Side-chain changes in an antibody against a YdhG-like protein

The target is a YdhG-like domain-containing protein from Actinomycetota: MSKREVDSYIANQSEPNKSNLKLMRQLILEIEPTLKQGIAYGIPAFKLDKDVVCGIAARKNGCSFYPFSGSVLAALRTDLVKYKQTKSALHFQTPLPKTLVRKLMTQRMVQIMVKKKRK

The starting antibody Fv, with heavy and light chains each numbered sequentially, is: VH: QVQLVQSGAEVKKPGASVKVSCKASGYTFTKLFINWMRQAPGQGLEWMGWIYPYYGHTKYADKFQGRVTFTLDTSISTAYMELSRLRSDDTAVYYCARFNFYNLYFDYWGQGTLVTVSS VL: DVVMTQSPLSLPVTLGQPASISCRSSQSILPNSIFTSLHWYLQKPGQSPQLLIYKISNRASGVPDRFSGSGSGTDFTLKISRVEAEDVGVYYCMQQTFATSTFGQGTKLEIK

Modelled complex:
Amino acid sequence: MSKREVDSYIANQSEPNKSNLKLMRQLILEIEPTLKQGIAYGIPAFKLDKDVVCGIAARKNGCSFYPFSGSVLAALRTDLVKYKQTKSALHFQTPLPKTLVRKLMTQRMVQIMVKKKRK
Amino acid sequence: QVQLVQSGAEVKKPGASVKVSCKASGYTFTKLFINWMRQAPGQGLEWMGWIYPYYGHTKYADKFQGRVTFTLDTSISTAYMELSRLRSDDTAVYYCARFNFYNLYFDYWGQGTLVTVSS
Amino acid sequence: DVVMTQSPLSLPVTLGQPASISCRSSQSILPNSIFTSLHWYLQKPGQSPQLLIYKISNRASGVPDRFSGSGSGTDFTLKISRVEAEDVGVYYCMQQTFATSTFGQGTKLEIK
């Protein structure tokens, strides 16, 4: 079961990453309860139908949030000034604010909808 | 400040086409969707569709599919709505509105453009 | 397609009295979904529509607290605790998604 796989991934993490990932999963599902969780690309990911909306992962030094698009992070640059990031990941040491996670997920959904122009 | 300014009123005969403009200012035109609505005299609001200026993608309400076209001129931050094969029941005030996809509502509206179709 | 049904369509009210407008959606609406939301707009005479209540129950900026929104599932209500002359206009509920927008028929509020 996809939930069991995410439970297993999180349970295998050390603190504080374990607790932060539990809180982040809860937050993502509060924002959009219809998302289905599972493992994608080796990490917990949250899908709407076949589209991956976001993912979360443990790292050696903290956690990462993945919008699965560098353009999502670029679009929210002013909201992200205090967070470390790569092109594809937003790093965090404590759970991200709900308003920020909502913006990240929303921006990803805009990107998904636009890319489906080839229906 | 954010503003959407529409072109002036038009009188058309049945069978003609009309093109209404919506000039945006006070924000980065390519960032947010422009939606089009209409309102026949004494009637309610009716959604016609949207265009996303960043990619130029469109969606049309089913009843207007095949008769309406949304276009852009990004050099002057302007969206256009063209409705063809006009009928008397296309007489309405046409509105553009900016869609705030972070909150899922229309935050700014144009002043409206009356299009009268009469023989 | 989603259908939004308002009741009543015409609402004459005495100044200072309460008013209530019902809105029913053909599909369920989750309060905090990033896909779907329910809003109320007011169109005063001769004006463009303006946002009144967003996401079921949140007042837009500058909206007096005599306006309140509530509801869940498919049934939603806008209430005005004490109607004032400036409240005259047509009230629309609206279901908004990324893909589509659907307005109710409108409720014309008048002072009798």

Every structure and outcome here is a computational prediction, not a measurement.

Problem: Does light L30V disrupt the antibody's association with the target?

Solution: No, it is predicted to promote association. In CDR-L1, leucine only grazes target P33 and T34, whereas valine rests against T34. The shorter branch may fit this target loop better, although light N32 loses a backbone hydrogen bond to target R102. This candidate becomes the current lead.

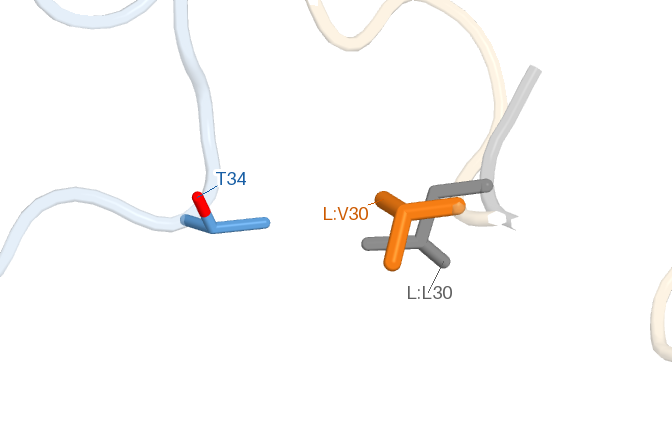
Light L30V beside target T34, with the old side chain gray, the new one orange and the target blue. Dashes in these pictures mark polar contacts in a single prediction; the text goes by what most predictions agree on, which may be fewer bonds.

Problem: Is the heavy D57 and light L98 candidate, heavy H57D + light F98L, a stronger binder?

Solution: Yes, it is predicted to be much stronger. In CDR-H2, aspartate keeps histidine's contact with target V114 and adds a salt bridge to R118. In CDR-L3, leucine retains the hydrophobic target residues M109 and V110 but gives up T106 and M113. The charge pair plausibly helps, but we cannot divide the credit. Both changes carry forward.

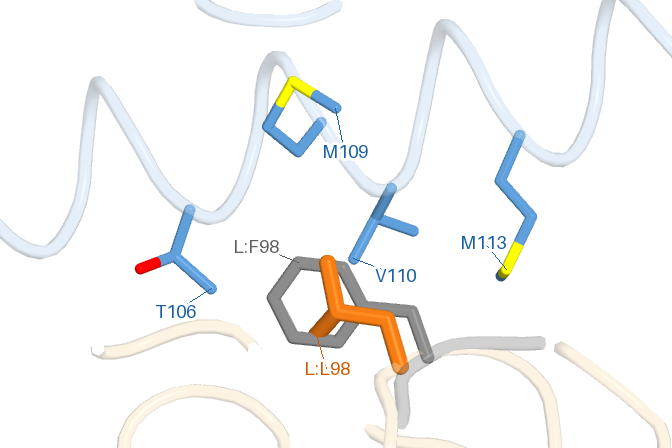
Light F98L with target T106, M109, V110 and M113.

Problem: Can you tell me whether heavy N103E improves or worsens binding?

Solution: It improves predicted binding. The CDR-H3 asparagine hardly reaches target R102. Glutamate, longer and negatively charged, forms a salt bridge with that arginine, which probably explains the gain. The change joins the current lead.

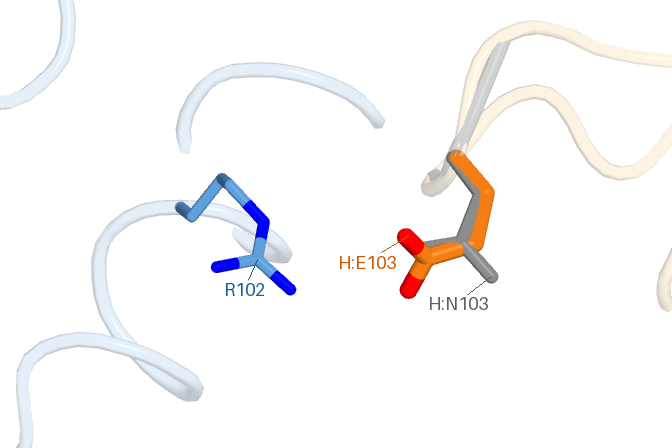
Heavy N103E with target R102.

Problem: Would you classify binding after heavy K59Q as increased, decreased or unchanged?

Solution: Sharply decreased, in the prediction. Locally the change looks attractive, since a CDR-H2 lysine near the like charge of target K117 becomes a glutamine that hydrogen-bonds to it. Elsewhere, however, heavy E103 loses its salt bridge, heavy Y102 leaves target L76, and light F35 leaves target M105. Those losses may outweigh the local gain. Lysine stays.

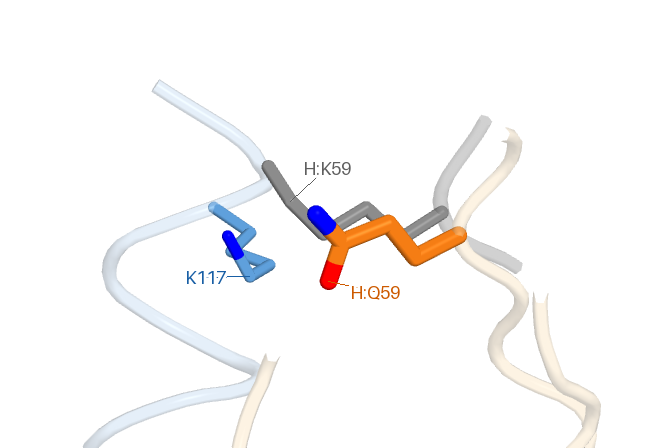
Heavy K59Q with target K117.

Problem: Is heavy D57E favourable or unfavourable for binding?

Solution: Neither; the computed effect looks neutral. Both acids touch target V114 and form a salt bridge with R118, suggesting that charge matters more here than exact length. The current lead keeps aspartate.

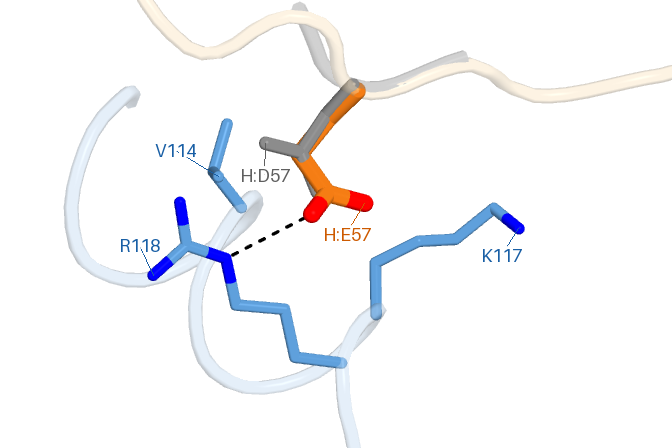
Heavy D57E with target V114, K117 and R118.

Problem: Does light S33A disrupt association?

Solution: Yes, modelled association suffers greatly. Serine in CDR-L1 hydrogen-bonds to target E32, while alanine, lacking the hydroxyl, makes no lasting contact. Heavy E103 and light I34 also lose their hold on target R102, so the serine may help position its surroundings. We keep it.

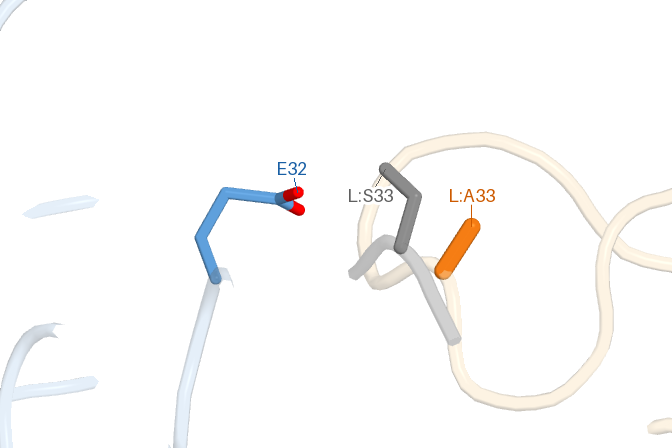
Light S33A with target E32.

Problem: Is heavy Y102W + light I34W a stronger binder?

Solution: No, it is predicted to be far weaker. Heavy W102 keeps tyrosine's contacts with target L76, K103 and T106, but trades the hydrogen bond to Q107 for a backbone bond to R102. Light W34 still meets target I31 and R102 but loses its backbone bond to E32. Either bulky ring could be responsible, and neither is kept.

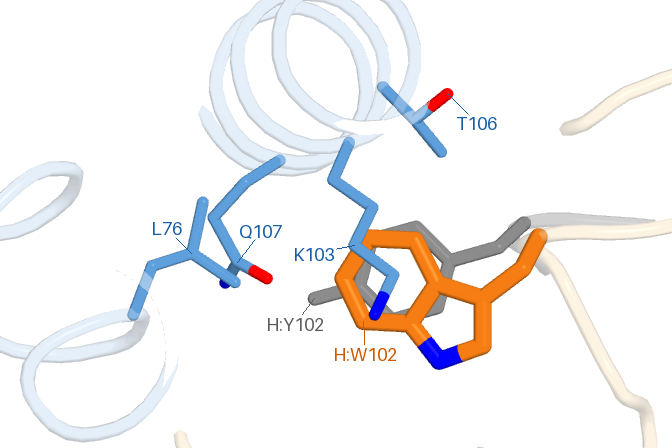
Heavy Y102W with target L76, K103, T106 and Q107.

Problem: Does light S33Y improve or worsen binding?

Solution: It worsens predicted binding considerably. Tyrosine merely brushes target I31, E32, P33 and R102, without serine's hydrogen bond to E32. Neighbouring light I34 loses its backbone bond to that glutamate too. Taken with alanine, this suggests that the position needs a hydroxyl on a short side chain. Serine remains.

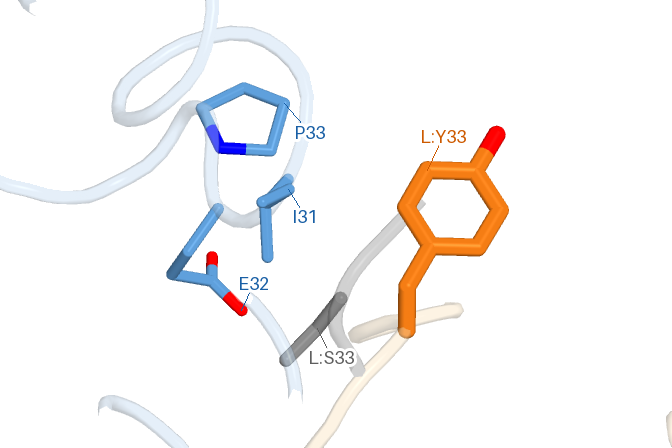
Light S33Y with target I31, E32 and P33.

Problem: With heavy F33M, is binding increased, decreased or unchanged?

Solution: Increased, by the computation. Phenylalanine in CDR-H1 lies against target V110 and M113, which methionine only skims. Meanwhile heavy Y54 gains hydrogen bonds to the backbone of target S71 and A75, and heavy Y55 settles against S71. Removing the rigid ring may let CDR-H2 sit better. Methionine enters the current lead.

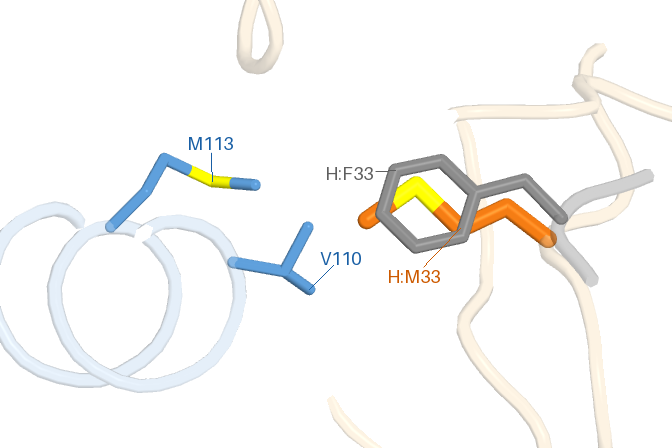
Heavy F33M with target V110 and M113.

Problem: Would you call light I34V favourable or unfavourable?

Solution: Strongly unfavourable for predicted binding. Valine preserves the backbone bond to target E32, but touches M109 instead of I31 and R102. Light F35 also loses target M105 and T106. Isoleucine's extra carbon seems to help seat this loop, and we retain it.

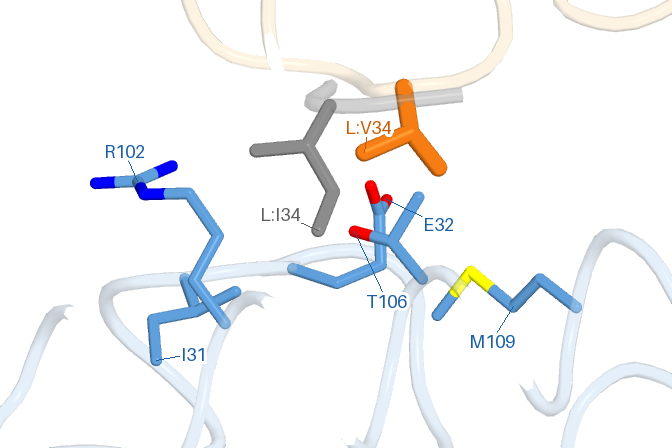
Light I34V with target I31, E32, R102, T106 and M109.

Problem: Does heavy K59W + light I34L disrupt association?

Solution: Yes, severe disruption is predicted. Tryptophan lies against target M113 and K117, where lysine now scarcely reaches K117. Leucine keeps isoleucine's contacts and adds target M109. Yet heavy Y54 loses its bond to target S71, and heavy Y55 and Y102 lose packing. More local contact need not mean a better overall fit, though we cannot blame either change alone. Both are dropped.

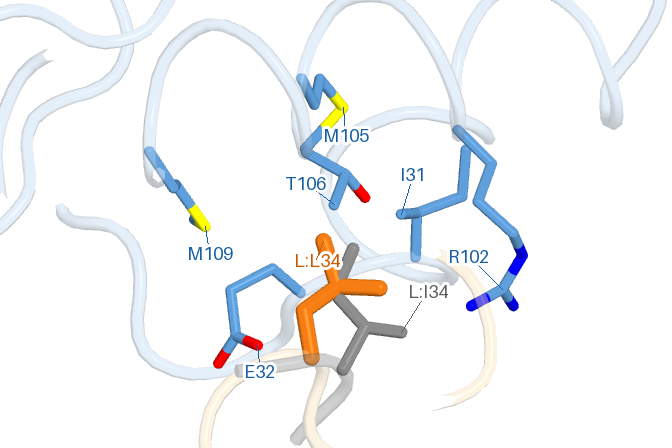
Light I34L with target I31, E32, R102, M105, T106 and M109.

Problem: Does heavy Y54L + heavy F101Q make a stronger binder?

Solution: No, it is expected to be much weaker. Leucine still touches target A75 but cannot make tyrosine's hydrogen bonds to the S71 and A75 backbone. Glutamine meets target T106 in place of phenylalanine's contacts with Q107 and V110. Losing either aromatic residue could account for the decline, so the current lead stands.

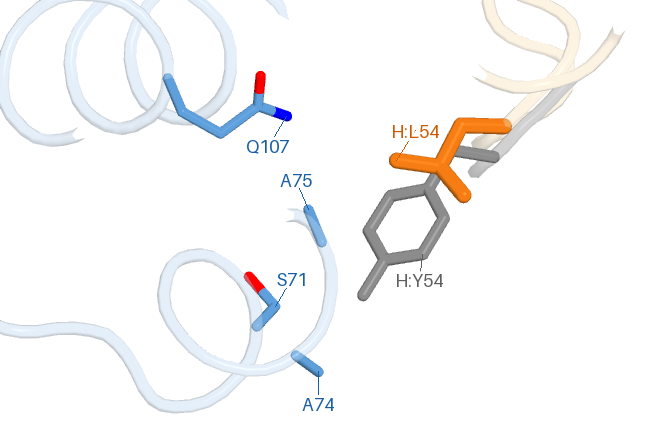
Heavy Y54L with target S71, A74, A75 and Q107.

Problem: Can you say whether heavy Y102F improves or worsens binding?

Solution: It greatly worsens modelled binding. The ring still lies against target L76, K103 and T106, but the hydrogen bond to Q107 and the backbone bond to R102 disappear. Only a hydroxyl is removed, and the tryptophan candidate also loses the Q107 bond, so that bond probably matters. Tyrosine stays.

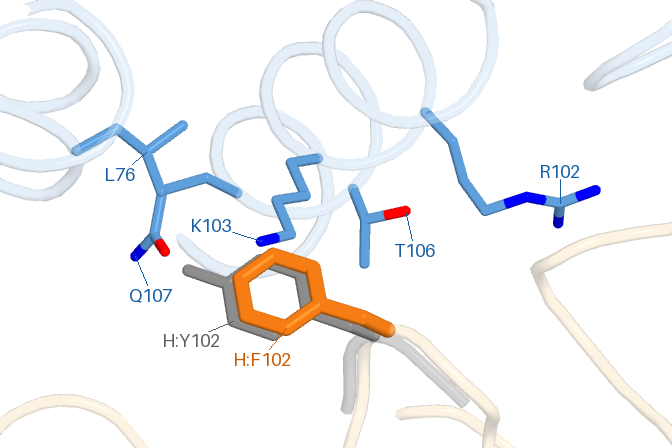
Heavy Y102F with target L76, R102, K103, T106 and Q107.

Problem: Does light L98G leave binding increased, decreased or unchanged?

Solution: Predicted binding is greatly decreased. Leucine covers target M109 and V110, and glycine has no side chain to do so. The antibody cannot be reliably placed on the target in this case, so lost hydrophobic contact or a looser loop is only a conjecture. Leucine is retained.

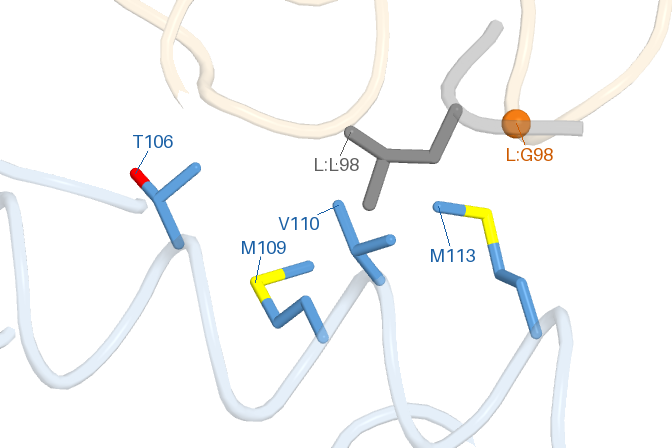
Light L98G with target T106, M109, V110 and M113.

Problem: Is heavy D57Y favourable or unfavourable?

Solution: Highly unfavourable, as modelled. Tyrosine still touches target V114 and R118 but forms no salt bridge, and heavy Y54 loses both bonds to the target backbone. Since glutamate is tolerated, negative charge looks like the important feature. Aspartate remains.

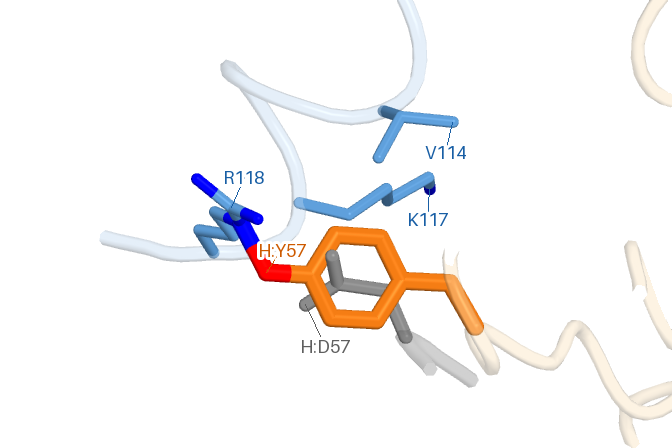
Heavy D57Y with target V114, K117 and R118.

The best candidate combines heavy F33M + H57D + N103E with light L30V + F98L. Its interface is confidently modelled, and its predicted binding is far better than that of the start: VH: QVQLVQSGAEVKKPGASVKVSCKASGYTFTKLMINWMRQAPGQGLEWMGWIYPYYGDTKYADKFQGRVTFTLDTSISTAYMELSRLRSDDTAVYYCARFNFYELYFDYWGQGTLVTVSS VL: DVVMTQSPLSLPVTLGQPASISCRSSQSIVPNSIFTSLHWYLQKPGQSPQLLIYKISNRASGVPDRFSGSGSGTDFTLKISRVEAEDVGVYYCMQQTLATSTFGQGTKLEIK

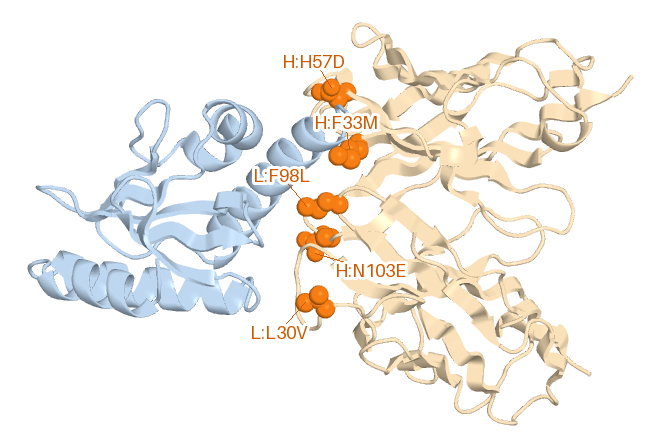
The final complex, with the target pale blue, the antibody pale orange and side chains that differ from the start as orange spheres.

What, then, does this target want? The predictions favour acids facing its arginines: aspartate or glutamate at heavy 57 for target R118, and glutamate at heavy 103 for target R102. They favour well-placed hydroxyls, with light S33 bonding to target E32, heavy Y102 to target Q107 and, less certainly, heavy Y54 to the target backbone. Hydrophobic contact comes from light I34 against target I31 and R102, and from light F35, light L98 and heavy F101 along the target helix bearing M109 and V110. Valine is preferred to leucine at light 30, and methionine to phenylalanine at heavy 33.

The predictions argue against removing those charges or hydroxyls, putting a large ring at light 33, shortening light I34 or stripping light 98 to glycine. They also favour leaving heavy K59 alone, since a change that looks better locally can cost contacts across the interface.